Client: A phenylalanine sits among the strands of this site, with several binder side chains gathered around it. The target is a bacterial aldo/keto reductase, and the binder a 66-residue minibinder.

Target: RRANAILGEAGFAVSAVQNHYSLLYRSSEYAGILDYCRNNNMTFFAYMVLEQGALSGRYNTTRPMPVGSDRAVKYNPVLPQLEELTKAMAEMGKEKNASVAQVAIAWAISKGAVPLIGATKVQHVLDAAKASTFMLDNDEIKRLESLADDAGIDTRGSWEASMELIS

Starting binder: SRFDPKGRYLIILFRDDGRNYALLINLDTGEEEVQPVSSDFSVEDVDINPAIEIDKDGRLYLFDRH

Modelled complex:
């Protein structure tokens, strides 16, 4: 159930929403929360934009996430299903002199979200910031979303949706 | 340093010298601001989920969820 829509109907003011949002998890988009935020001058903060590295371009079937980690249990089984998506992201990135991760971040920006990106090294901060230097056009956005949908990963199902209200 | 709800931003959380920081990039103006984050959560390359507060003056604050 969408608490933000209920709060708006009751006259409460909410300044922002913070939710899980990525090419692989677009629950807030399908629920109309992104459009609601745009139409009501509310910020949508997106976390898990890179799906713990699954959308970074660092991992695939021949270079999986380190075995023994919680994220490896969750993501390594679906890396084969992500290959067409991450290949397209790499191709778009090559044209823009950008990494797969930067394309993922740029996608979230183009959807009207404010991405929350973690970085442990100075070079990773600089790399993430480069996502602010280019934009994806509508055809590029639609292609990535279509490939994500075709990956056979339930973008709504096994991943808990939560809405975090900020006032 | 005033956060605009209509604005476009990118927020990068990083750790330097044992402390957490946030780089806020205003995508419309190109302005960048670095602020300390008053928590010791572990920053990862890929994902973080800080607690966020916005005060009455529009200032953005990021916290550990503990």
């Amino acid at each position: 159930r969408r608490a933000n829509a209920i709060l708006g109907e009751a006259g409460f003011a909410v300044s922002a929403v913070q939710n899980h949002y990525s090419l692989l998890y677009r629950s807030s988009e399908y629920a109309g929360i992104l459009d609601y935020c745009r139409n009501n001058n509310m910020t949508f903060f997106a976390y898990m934009v890179l799906e713990q590295g699954a959308l970074s371009g660092r991992y695939n079937t021949t270079r999986p996430m380190p075995v023994g980690s919680d994220r490896a249990v969750k993501y390594n089984p679906v890396l084969p299903q992500l290959e067409e998506l991450t290949k397209a992201m790499a191709e778009m990135g090559k044209e823009k002199n950008a990494s797969v991760a930067q394309v993922a971040i740029a996608w979230a920006i183009s959807k009207g979200a404010v991405p929350l990106i973690g970085a442990t090294k100075v070079q990773h901060v600089l790399d993430a910031a480069k996502a602010s230097t280019f934009m994806l056009d509508n055809d590029e956005i639609k292609r990535l979303e279509s490939l994500a949908d075709d990956a056979g990963i339930d973008t709504r199902g096994s991943w808990e949706a939560s809405m975090e209200l900020i006032s | 340093s005033r956060f605009d709800p209509k604005g476009r931003y990118l927020i990068i959380l990083f750790r330097d010298d044992g402390r957490n920081y946030a780089l806020l990039i205003n995508l419309d103006t190109g302005e960048e601001e670095v602020q300390p984050v008053s928590s010791d959560f572990s920053v990862e390359d890929v994902d973080i989920n800080p607690a966020i507060e916005i005060d009455k003056d529009g200032r953005l604050y990021l916290f550990d969820r503990h």

Consultant: That is target F45. Nearby, the binder's first strand pairs with the backbone of target P115, I117 and A119. All structures and binding effects here are computed predictions, not laboratory measurements. Each mutant is compared with the template, the best design so far.

Client: How does F3L/D47N affect recognition of the target?

Consultant: Predicted recognition suffers badly. Binder L3 keeps target F45 but loses T43, while binder loop residue 47, now uncharged, leaves target M48 and Q52 to hydrogen-bond with the G118 backbone. The whole pose shifts, and neither mutation can be blamed alone.

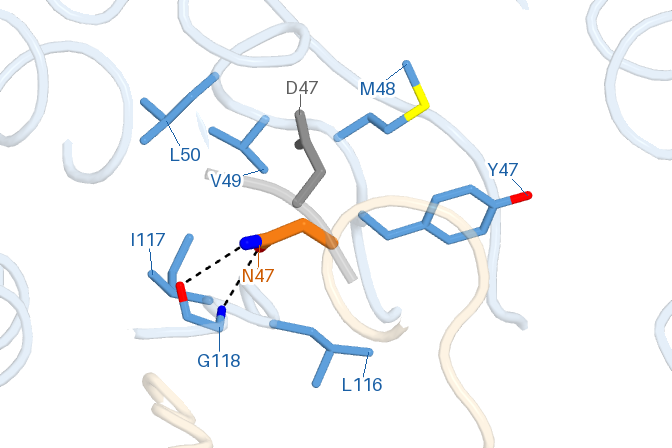
D47N near target M48, L50 and G118, with the old side chain gray, the new one orange and target residues blue. Each close-up shows one of several predicted models, with close polar atoms joined by dashes; only those that persist from model to model count as bonds in the text.

Client: Is I12T/N49F something I'd regret ordering?

Consultant: Probably; modelled binding gets worse. On the binder's first strand, I12 rests against target helix residues V125, A128 and A129, whereas the smaller, polar threonine reaches only V125. Binder F49 still meets target Y47 but cannot make asparagine's hydrogen bond to target Q18.

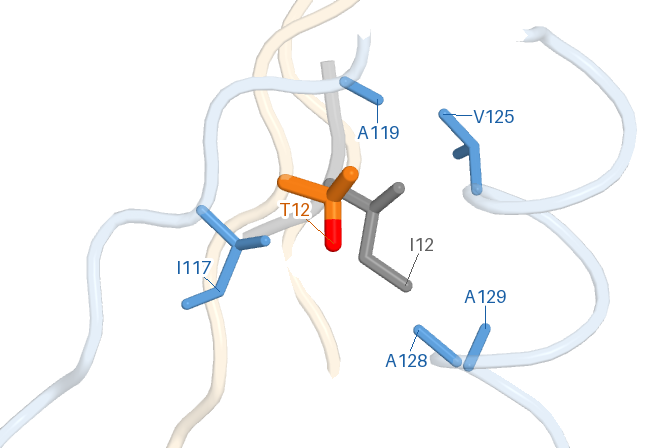
I12T beside target V125, A128 and A129.

Client: Does L10N/E44T make the binder stick better?

Consultant: No, predicted binding is worse. Binder strand residue 10 trades target I105 and P115 for I109 and hydrogen bonds to S132 and the A128 backbone. Binder T44 keeps the backbone bond to target A119. The new polar bonds may not repay the lost hydrophobic packing.

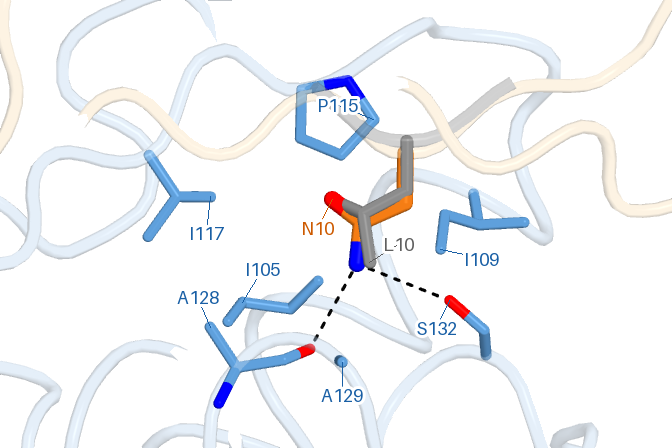
L10N among target I105, I109, P115, A128 and S132.

Client: Would L13V be a stronger or a weaker candidate?

Consultant: Stronger, by prediction, so it becomes the template. Valine keeps leucine's backbone bonds to target I117 and A119, and its branched shape favors strands, which may steady that pairing. Elsewhere, binder D47 gains hydrogen bonds to the backbone of target L50 and E51, and binder L60 reaches target F45.

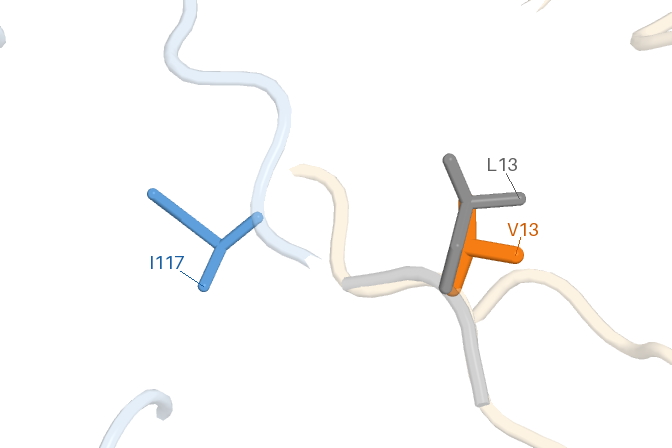
L13V next to target I117.

Client: What does Y9L/L60I do to recognition?

Consultant: It is expected to suffer greatly. Binder L9 still lies against target V114, as tyrosine does, but I60, on the binder's fifth strand, loses target F45. Binder F3 also leaves target T43 and F45. Although binder I54 gains F45, disturbed packing around that ring is a plausible cause.

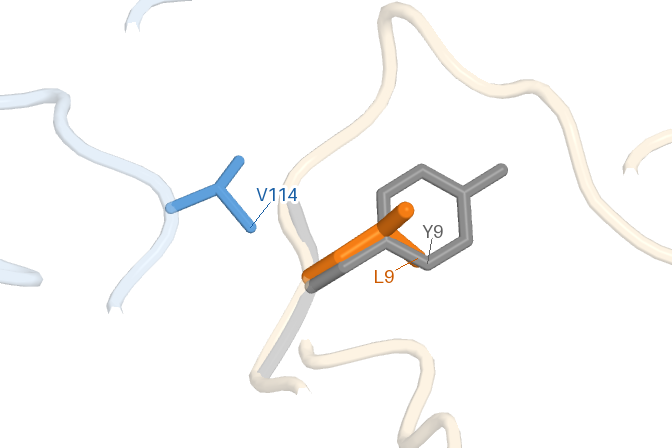
Y9L beside target V114.

Client: Would I regret ordering D47S/R65E?

Consultant: Probably; computed binding declines. Binder D47 hydrogen-bonds to the target loop backbone from V49 to Q52, while the shorter serine only grazes target M48. Binder E65 gives up arginine's salt bridge to target E164, whose charge it now shares. Either loss could matter.

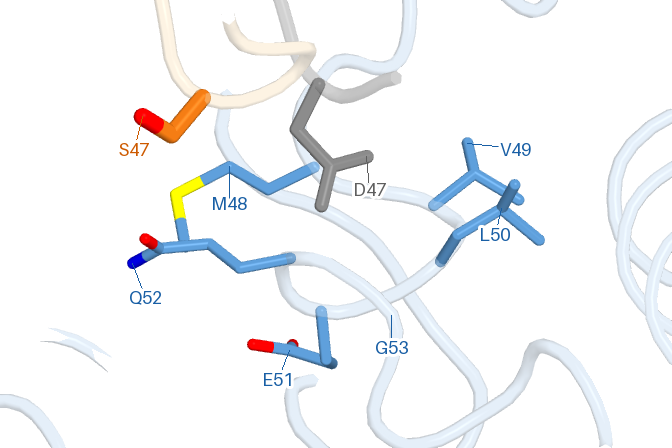
D47S by the target stretch from M48 to G53.

Client: Does E44L improve the binder's hold?

Consultant: No, the predicted hold weakens. Leucine settles against target T120, which glutamate only brushes, but the binder loop's contacts rearrange: V43 leaves target G118 and A119 for T120, and binder V46 leaves target L50 for L116. The added contacts apparently do not compensate.

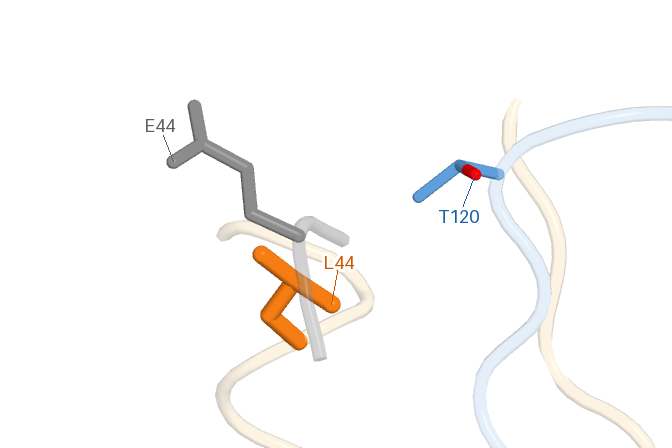
E44L near target T120, with the old binder laid onto the new pose.

Client: Is A51K/I52V a stronger or a weaker candidate?

Consultant: Stronger in the predictions, and both mutations join L13V in the template. On the binder's fourth strand, K51, like alanine, makes no lasting target contact. Binder V52 keeps target Q18, F45 and I166 but drops L116, and binder I54 gains target F45. Some hydrogen bonds disappear elsewhere, so the contacts do not clearly explain the gain.

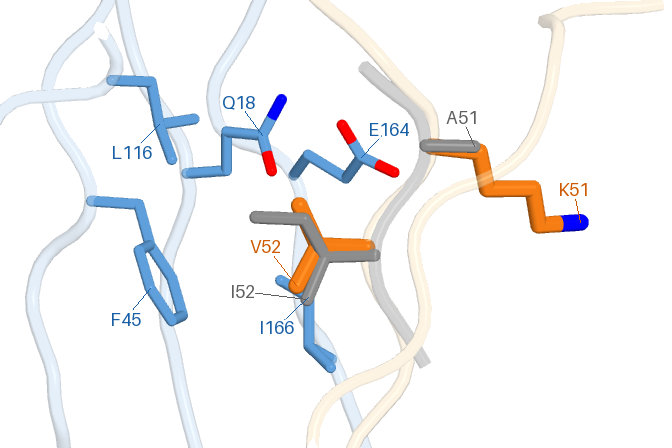
A51K/I52V with target Q18, F45, L116, E164 and I166.

Client: Could you help me understand the effect of K6S/I54V?

Consultant: Modelled recognition looks essentially the same, so the template stays. Binder loop residue 6 loses most of its contact with target N41, and binder strand residue 54 moves from target F45 and I166 to V14. Together these shorter side chains seem tolerated.

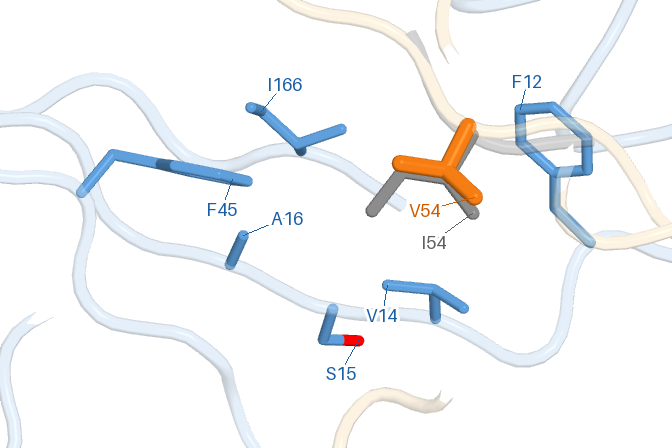
I54V near target V14, F45 and I166.

Client: Binding-wise, would I regret S42K?

Consultant: Not really; predicted binding is about unchanged, and the mutation is not carried forward. Neither serine nor lysine at this binder loop position holds any steady contact with the target, which may be why the added charge matters little.

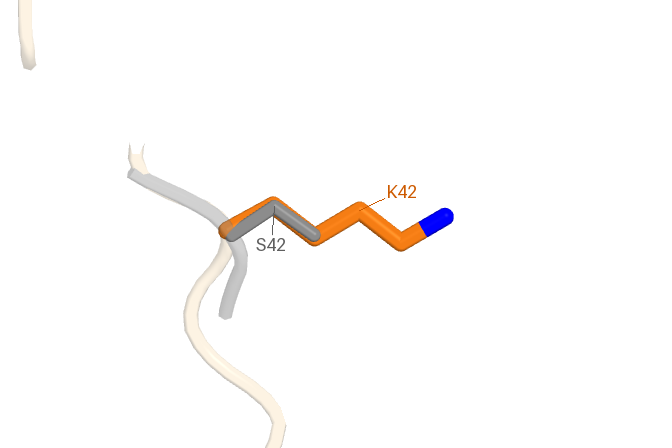
S42K, with no target residue close enough to be drawn.

Client: Does Y61H/L62M make it stick better?

Consultant: Yes, computed binding improves, making this the template. Neither original residue, on the binder's fifth strand, steadily contacts the target. Nor does H61, and the flexible M62 only skims target L116. The contacts leave the gain unexplained, and neither mutation can take sole credit.

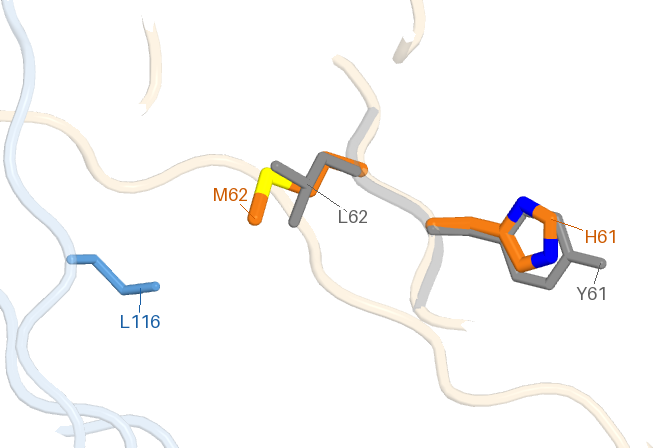
Y61H/L62M with target L116.

Client: Would N49G/K51I be stronger or weaker?

Consultant: Much weaker, the predictions suggest. Without a side chain, binder G49 loses the hydrogen bond to target Q18 and most contact with Y47. Binder I51 merely brushes target Q18. Binder V46 also loses target L50 and its backbone bond to G118, perhaps because glycine loosens the loop.

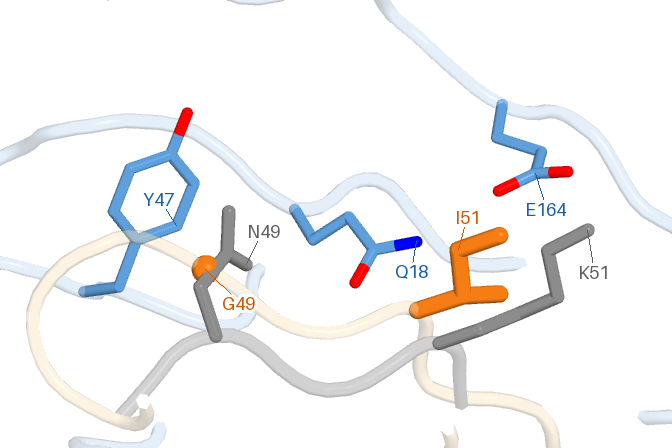
N49G/K51I near target Q18, Y47 and E164.

Client: How is recognition affected by K51I/I54V?

Consultant: Predicted recognition suffers. Binder I51 finds target N4, and binder V54 rests on target F45, which I54 only grazes in this template. However, binder V52 loses target I166, binder D47 loses packing against target Q52, and binder V43 leaves target G118. Those losses may outweigh the gains.

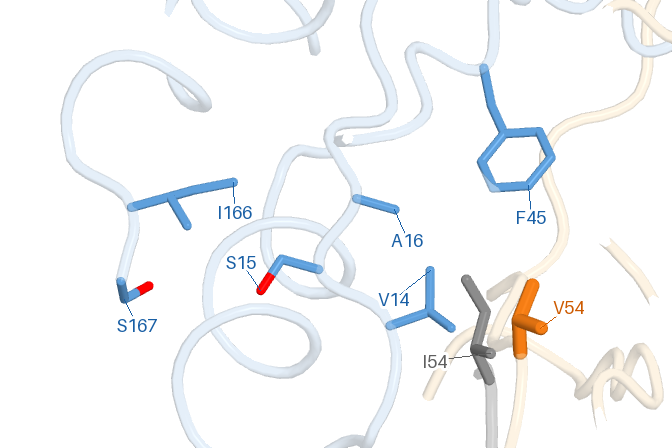
I54V amid target S15, A16, F45 and I166.

Client: Is V34I/K51I an order I'd regret?

Consultant: Probably; binding is expected to worsen. Neither binder strand position has a lasting target contact before or after, so contacts offer no explanation. Lysine might help through longer-range attraction to target E164, but that is conjecture.

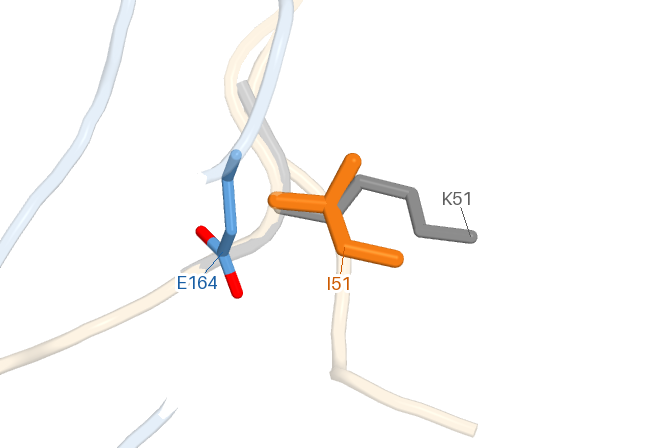
K51I with target E164.

Client: In your view, does N49G/I54V help the binder stick?

Consultant: No, modelled binding is worse. Binder V54 gains firmer contact with target F45, but binder G49 hardly reaches target Q18 and Y47. Binder V46 again loses target L50 and the G118 backbone bond. Both glycine mutants share this pattern, suggesting that asparagine helps organize the loop.

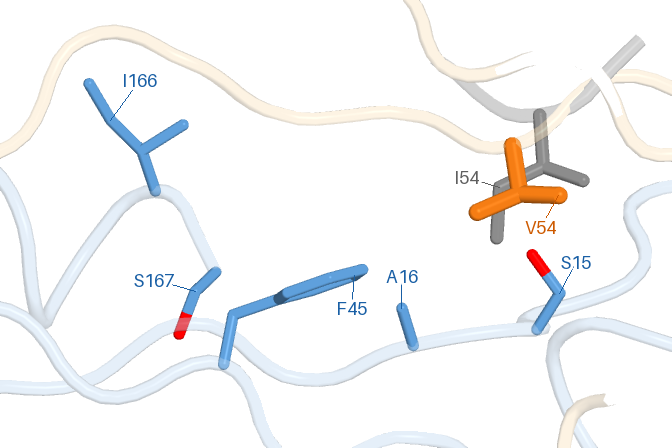
I54V beside target F45, I166 and S167.

Client: Would R15E/I54V make a stronger or a weaker candidate?

Consultant: Weaker, as predicted. Binder strand residue 15 only brushes target A119 with either charge, and binder residue 54 stays at the margin, near target I166 and S167. Binder F14 loses its packing against target A119, which might contribute, though the two mutations cannot be separated.

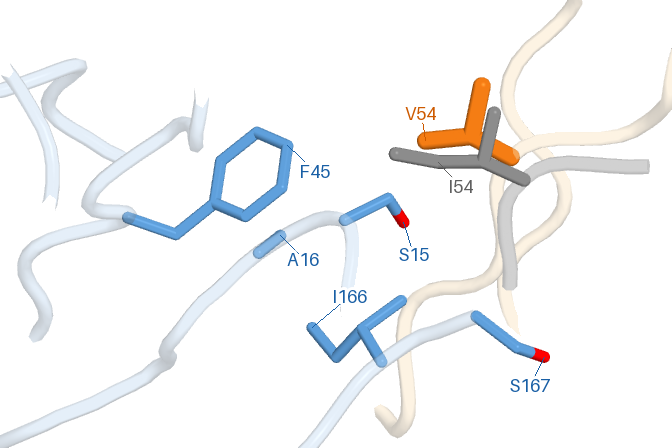
I54V with target S15, A16, I166 and S167.

Client: Which design comes out best overall?

Consultant: The one carrying L13V/A51K/I52V/Y61H/L62M. It is predicted to bind far better than the start, with a confidently modelled interface.

Final binder: SRFDPKGRYLIIVFRDDGRNYALLINLDTGEEEVQPVSSDFSVEDVDINPKVEIDKDGRLHMFDRH

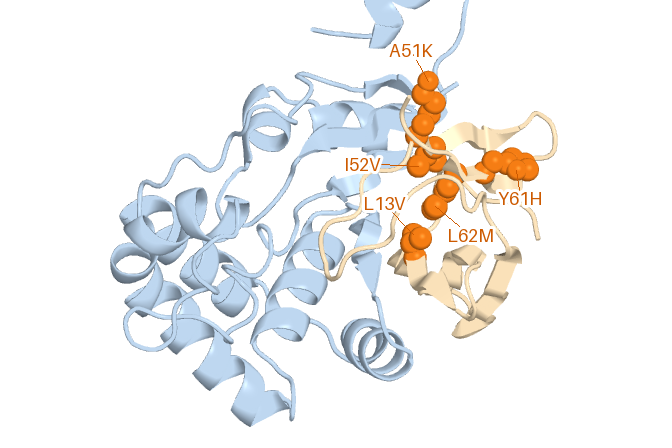
The whole final complex, with the target pale blue, the binder pale orange and side chains that differ from the start as orange spheres.

Client: So what does this target want from a binder?

Consultant: The predictions favor a hydrophobic first strand. Binder I11 and V13 pair with the backbone of target P115, I117 and A119, with valine preferred over leucine at 13. Binder L10, I12 and F14 cover nonpolar target residues including I105, V125 and A129, while binder F3, I11, V52 and L60 surround target F45.

In the loops, they favor specific polar partners: binder D47 for the target backbone around Q52, binder N49 for target Q18, and binder R65 for target E164. Binder K51/V52 and H61/M62 are supported only as pairs.

They disfavor leucine at binder position 44. They also disfavor mutants that put polar residues at binder positions 10 or 12, pull binder F3 and L60 off target F45, or replace binder D47, N49, K51 or R65, though all of that evidence comes from double mutants.